# Fitting a helical minibinder to a PRC-barrel protein

The binder covers a surface of strands, loops and helical segments on a PRC-barrel domain-containing protein from Clostridium, where hydrophobic side chains lie among charged ones.

Target sequence: MFRVKNFYMKKVFDYKGKKLGVVEDLYIDFYNSSVLALKLSKKIFFNKKNSIKVQNIISIEDDILVKEKDTYNGLLLSDILGLDIINLHGNIIGVIEDIIISKENFELKGIVVSTGILDRLIHGKDILVPKECVLGENCLIHKNDSNISLRALPKRLE

Starting binder, 86 residues in two helices: VRERREREERRRRRRIAVIRIARAVVELKRKLRKAFIKIARNADDDDDDDDDDEYIREAQEMLNILEFLLDIIEVILQLLIEAAAQ

All structures here are computed, and each verdict on binding is a prediction from a modelled interface, not a measurement. Each design mutates the working design, the best so far, beginning with the starting binder.

## p.Arg4Tyr/p.Arg41Tyr

Problem: What happens when two helix 1 arginines become tyrosines?

Solution: The pair is predicted to be neutral and is not kept. Binder position 4 has no steady partner either way. Tyr41 preserves the arginine's packing against target Ser41, Lys42 and Lys43 and adds Gly21, without evident benefit.

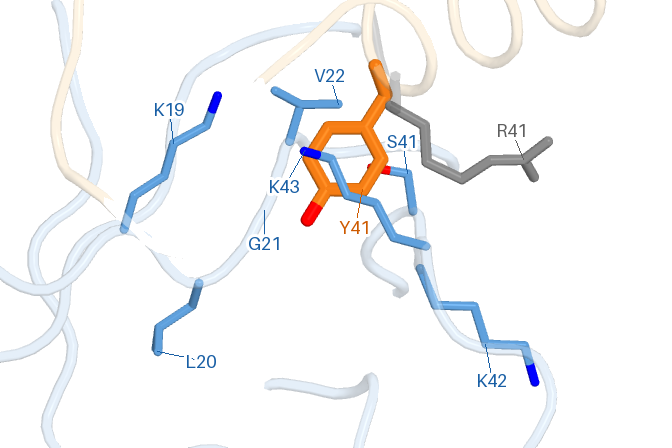
Close-up of p.Arg41Tyr, old side chain gray and new orange, with target residues including Gly21, Ser41, Lys42 and Lys43 in blue. The close-ups each come from a single predicted structure, whose polar contacts are dashed; only those that persist from model to model count as bonds in the text.

## p.Asp49Ser/p.Glu74Tyr

Problem: How does helix 2 fare with serine and tyrosine replacing two acids?

Solution: The modelled interface deteriorates, and both are dropped. Ser49 loses the salt bridge to target Lys19. Tyr74 hydrogen-bonds to the backbone of target Thr115, giving up the glutamate's packing and backbone bond at Ile117. Either loss could be responsible.

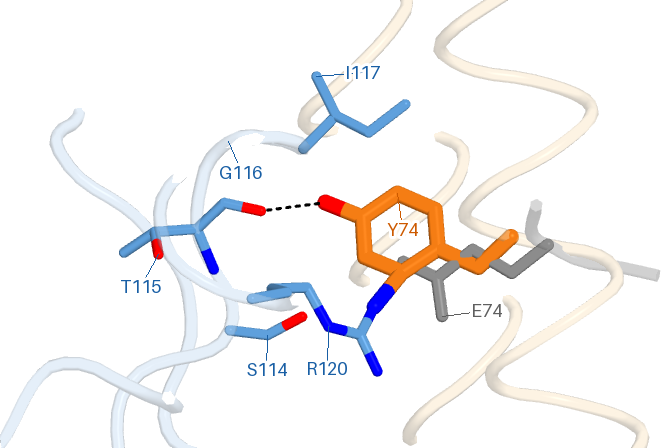
Mutation p.Glu74Tyr beside target Thr115, Ile117 and Arg120.

## p.Arg11Met/p.Arg33Trp

Problem: What follows from two hydrophobic replacements in helix 1?

Solution: This is a far poorer predicted binder and is discarded. Binder Arg33 lay against target Tyr8, while Arg11 had no stable contact. The variant cannot be placed reliably on the target, so no new contacts explain the result.

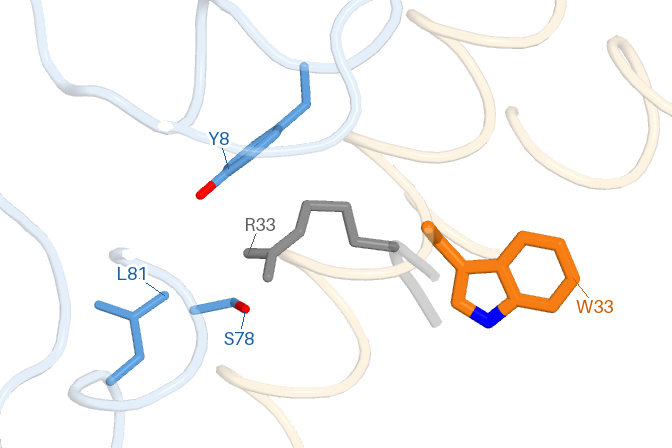
Mutation p.Arg33Trp, overlaid on the earlier design's pose, near target Tyr8, Ser78 and Leu81.

## p.Arg11His/p.Leu63Tyr

Problem: What does adding a ring to each helix do?

Solution: Predicted binding stays level, and the working design stands. Binder position 11 remains unengaged, and Tyr63, like the leucine, only grazes target Met9.

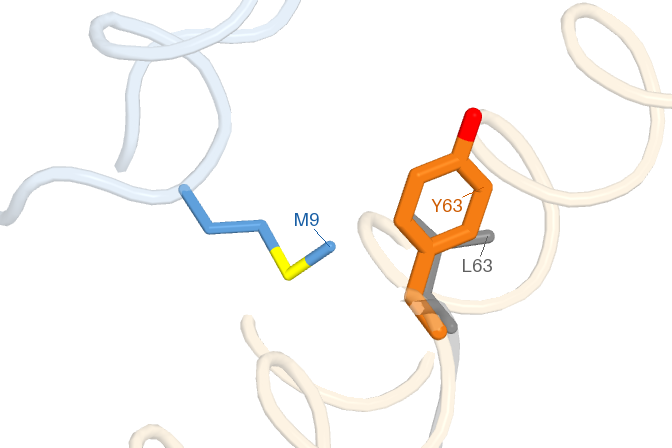
Mutation p.Leu63Tyr beside target Met9.

## p.Arg15His/p.Leu79Met

Problem: How do histidine in helix 1 and methionine in helix 2 compare with the originals?

Solution: They are predicted to be neutral and are left behind. His15 keeps the arginine's hydrogen bond to the target backbone at Ile92, but not at Ile93. Met79 loses steady packing against target Leu118. Both lost contacts appear dispensable here.

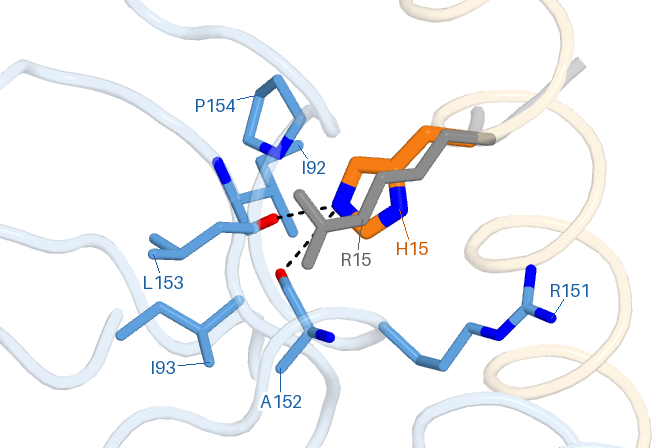
Mutation p.Arg15His near target Ile92 and Ile93.

## p.Arg30Lys/p.Val75Met

Problem: What comes of exchanging basic residues in helix 1 and lengthening a hydrophobe in helix 2?

Solution: The modelled interface improves, making this the working design. Where Arg30 simply rested on target Ser78, Lys30 packs against Ser78 and Leu81 and hydrogen-bonds to their backbones, whose carbonyls suit an ammonium group. Met75 extends the valine's contact with target Ile117 to Leu118. Either mutation may supply the gain.

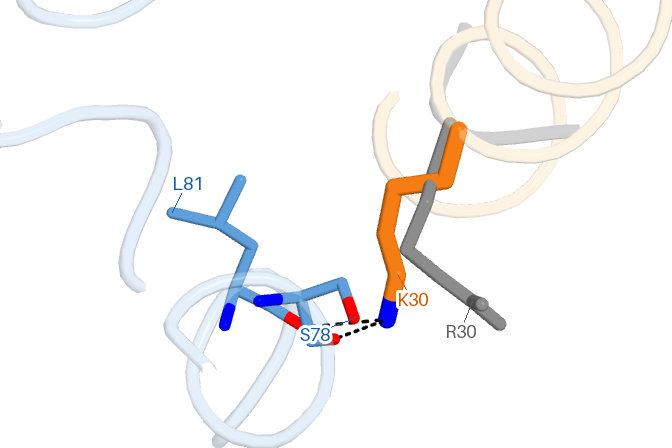
Mutation p.Arg30Lys with target Ser78 and Leu81.

## p.Ile37Arg/p.Gln78Asn

Problem: What if helix 1 gains a charge and a helix 2 amide is shortened?

Solution: The combination is predicted to be deleterious and is set aside. Arg37 reaches target Tyr8 and bonds to the Glu24 backbone, but abandons the isoleucine's packing with Met9. Asn78 still touches target Leu118 but loses Gly116 and the backbone bonds to Ile117 and Leu118, plausibly for lack of reach.

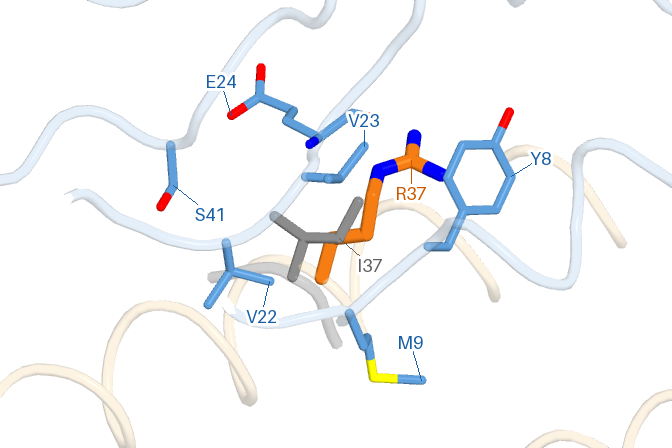
Mutation p.Ile37Arg among target Tyr8, Met9 and Glu24.

## p.Val26Thr/p.Leu79Lys

Problem: How does a polar replacement for a hydrophobe in each helix perform?

Solution: The modelled interface deteriorates sharply, so neither is kept. Val26 nestled against target Leu81, Gly82 and Glu97; the similarly shaped Thr26 retains only Gly82. Lys79 loses target Leu118, but so did the tolerated methionine. The cost may therefore lie in putting polar groups where nonpolar ones packed.

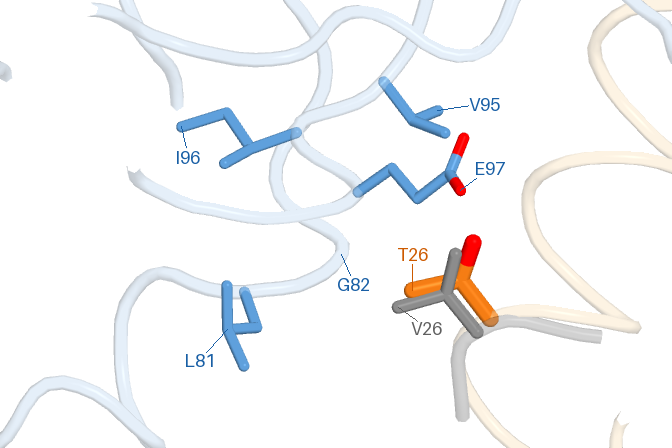
Mutation p.Val26Thr facing target Leu81, Gly82 and Glu97.

## p.Arg41Ala/p.Asp44Gln

Problem: What results from removing two charges near the end of helix 1?

Solution: This is a better predicted binder and becomes the working design. Ala41 still meets target Ser41 and Lys42, releasing Lys43. Gln44 exchanges the aspartate's backbone bond to target Lys43 for packing along Lys19, Gly21 and Val22. Less bulk may help the helix settle, though the mutations' contributions are not separated.

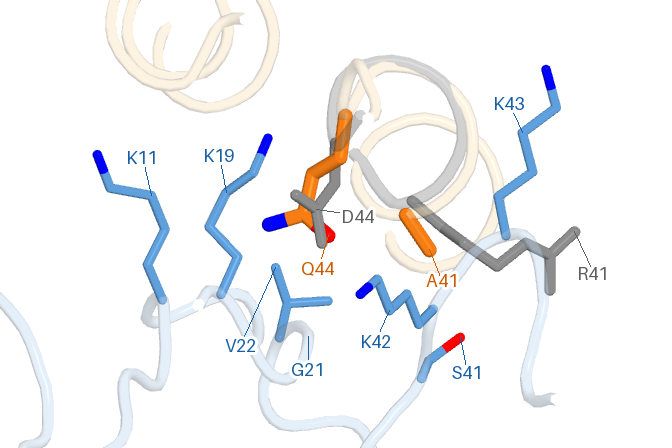
Mutations p.Arg41Ala/p.Asp44Gln with target Lys19, Gly21, Val22, Ser41 and Lys42.

## p.Lys30Glu/p.Leu79Gly

Problem: What do a charge reversal in helix 1 and a glycine in helix 2 produce?

Solution: They give a poorer predicted binder, which is dropped. Glu30 still touches target Leu81 but cannot donate the lysine's hydrogen bonds to the Ser78 and Leu81 backbones. Gly79 has no side chain to offer target Leu118 and may also loosen its helix.

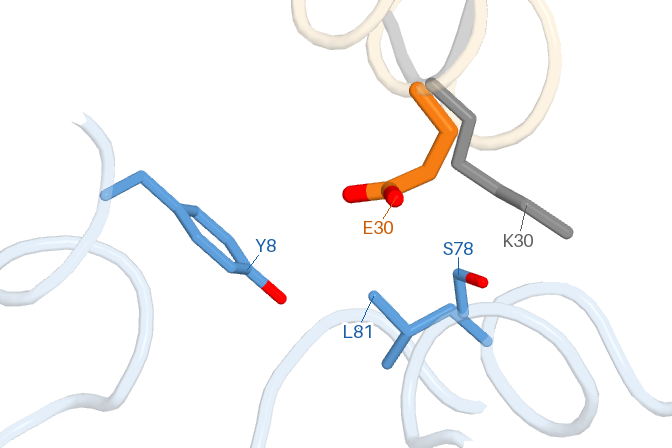
Mutation p.Lys30Glu near target Tyr8, Ser78 and Leu81.

## p.Val26Ile/p.Asp50Glu

Problem: Does one extra carbon in each helix matter?

Solution: The modelled interface is about as good, and the working design stays. Ile26 keeps target Glu97 and trades Gly82 for Val95, suggesting room for a slightly larger hydrophobe. Neither acid at binder position 50 steadily engages the target.

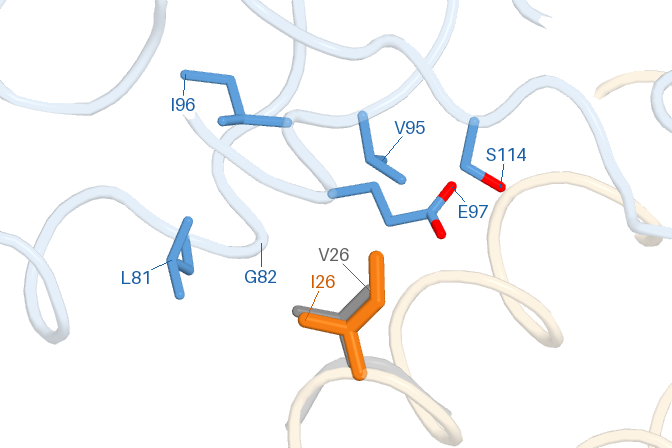
Mutation p.Val26Ile facing target Gly82, Val95 and Glu97.

## p.Ala22Asn/p.Ala41Trp

Problem: What happens when two helix 1 alanines grow?

Solution: The change is predicted to be deleterious and is not adopted. Asn22 only brushes the region around target Ser114, much as alanine did. Trp41 leaves target Lys42 and spreads over Lys19, Gly21, Val22 and Lys43, yet binder Phe36 and Ile37 lose target Met9 and Tyr8, respectively. The ring may lever neighbouring residues away.

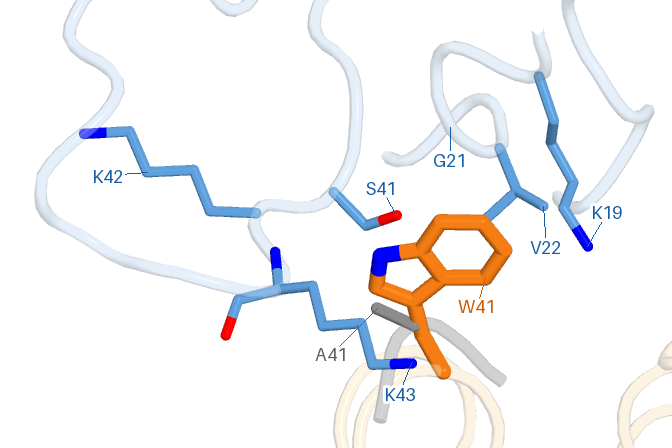
Mutation p.Ala41Trp among target Lys19, Gly21, Val22, Ser41 and Lys43.

## p.Lys29Tyr/p.Ala41Leu

Problem: How does helix 1 respond to tyrosine and leucine?

Solution: The modelled interface deteriorates, and the working design is retained. Binder position 29 has no lasting contact before or after. Leu41 adds target Val22, but nearby binder residues lose packing with target Tyr8 and Met9, again suggesting that bulk here displaces the helix.

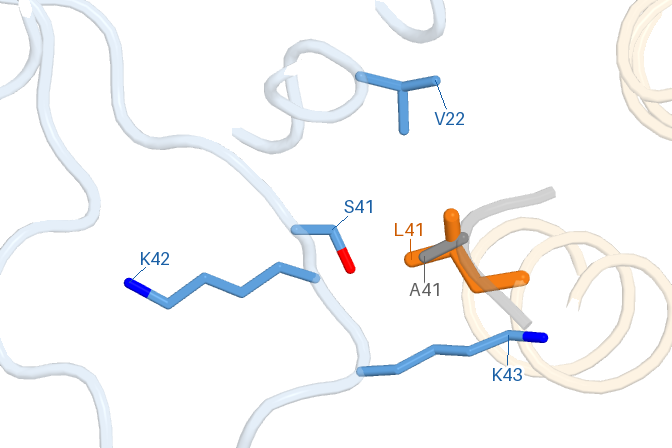
Mutation p.Ala41Leu beside target Val22, Ser41 and Lys42.

## p.Glu8Pro/p.Gln44Lys

Problem: What is the effect of proline early in helix 1 and lysine near its end?

Solution: The pair is predicted to be neutral and is not carried forward. Binder position 8 stays outside the interface. Lys44 gives up the glutamine's packing and merely skims target Lys19 and Lys43, so that packing seems inessential.

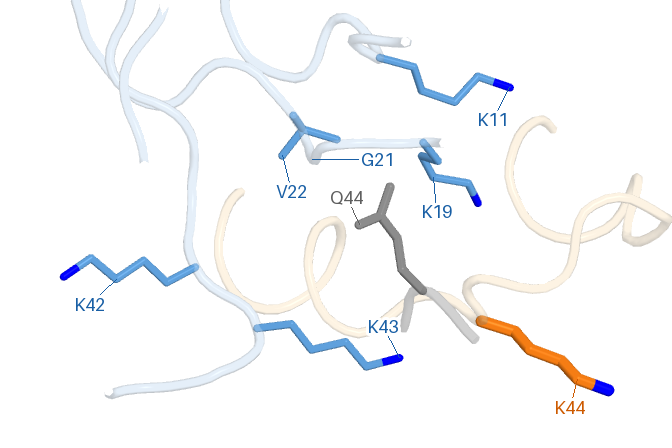
Mutation p.Gln44Lys near target Lys19, Gly21, Val22 and Lys43.

## p.Val26Thr/p.Ala41Trp

Problem: How do these two helix 1 mutations behave together?

Solution: They make a far poorer predicted binder, which is discarded. Thr26 loses target Glu97. Trp41 gains target Gly21, Val22 and Lys43, while neighbouring packing against Tyr8 and Met9 again suffers. Both designs containing Thr26 fall steeply, which implicates its hydroxyl without isolating it.

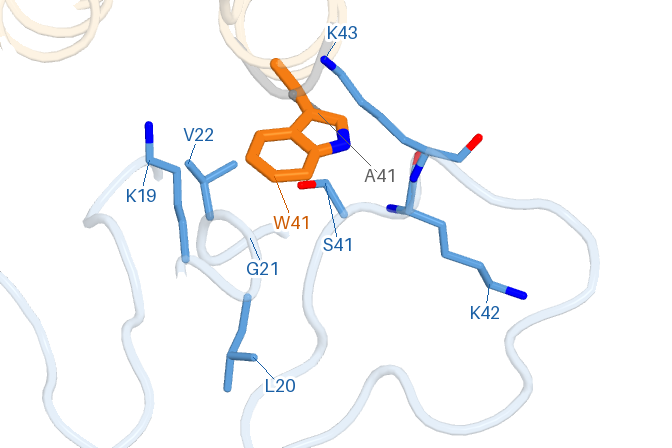
Mutation p.Ala41Trp with target Gly21, Val22, Ser41 and Lys43.

## p.Val18Glu/p.Arg23Lys

Problem: What if helix 1 gains an acid and swaps another arginine for lysine?

Solution: The pair is predicted to be beneficial and enters the working design. Val18 hardly reached the target's Thr115 and Gly116, whereas Glu18 lies against Gly116 and hydrogen-bonds to the Ile117 backbone, as a carboxylate can with an exposed NH. Lys23 keeps the salt bridge to target Asp84 and packing with Val95, adding a bond to the Gly82 backbone. Binder Arg20 also now pairs with target Asp84.

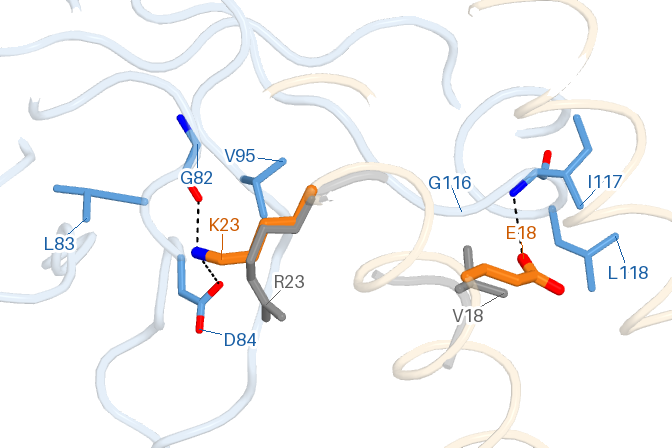
Mutations p.Val18Glu/p.Arg23Lys with target Gly82, Asp84, Val95, Gly116 and Ile117.

## p.Lys23Arg/p.Glu74Gln

Problem: What follows from restoring Arg23 while turning a helix 2 acid into an amide?

Solution: Predicted binding is essentially unchanged, so the working design stands. Arg23 keeps target Asp84 and Val95 but loses Gly82. Gln74 keeps a hydrogen bond to target Ser114 but loses the Arg120 salt bridge. This hints that Glu18 drove the preceding gain, although Gln74 could mask a cost.

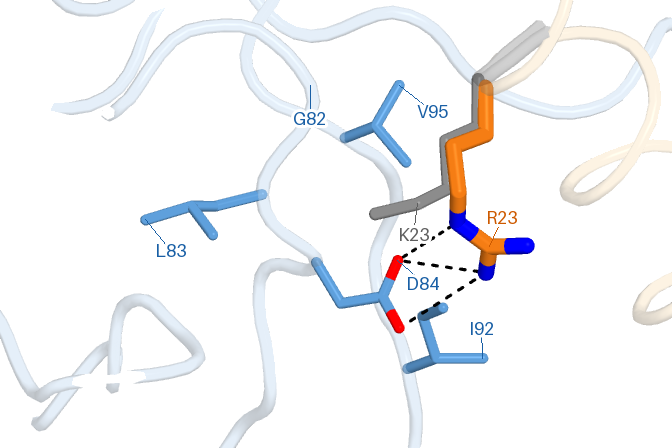
Mutation p.Lys23Arg beside target Gly82, Asp84 and Val95.

## The final design

The best design overall carries p.Val18Glu/p.Arg23Lys/p.Arg30Lys/p.Arg41Ala/p.Asp44Gln/p.Val75Met. It is a far better predicted binder than the start, with a confidently modelled interface.

Final sequence: VRERREREERRRRRRIAEIRIAKAVVELKKKLRKAFIKIAANAQDDDDDDDDDEYIREAQEMLNILEFLLDIIEMILQLLIEAAAQ

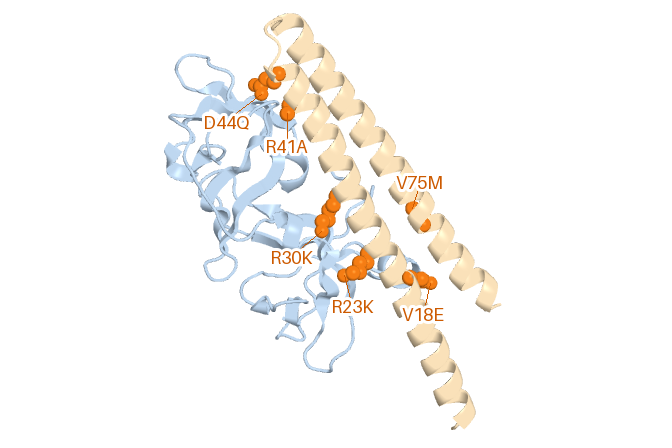
The whole final complex, target pale blue and binder pale orange, with side chains that differ from the start as orange spheres.

## What this target wants

The predictions favor polar side chains that reach the target's backbone: binder Glu18 at target Ile117, binder Lys30 at target Ser78 and Leu81, and binder Gln78 around target Thr115. Either lysine or arginine at binder position 23 can pair with target Asp84, while binder Asp49, Asp52 and Asp53 complement target Lys19 and Lys11.

For packing, they favor valine or isoleucine at binder position 26, Ile37 against target Tyr8 and Met9, and hydrophobes at binder positions 75 and 79 near target Ile117. Binder position 41 does best as a small alanine, since larger residues there can add contacts without improving predicted binding.

The predictions argue against threonine at binder position 26, an acid at 30, tryptophan at 33, arginine at 37, bulk at 41, a shortened amide at 78, and lysine or glycine at 79. Because the mutations come in pairs, each single-position preference remains an inference.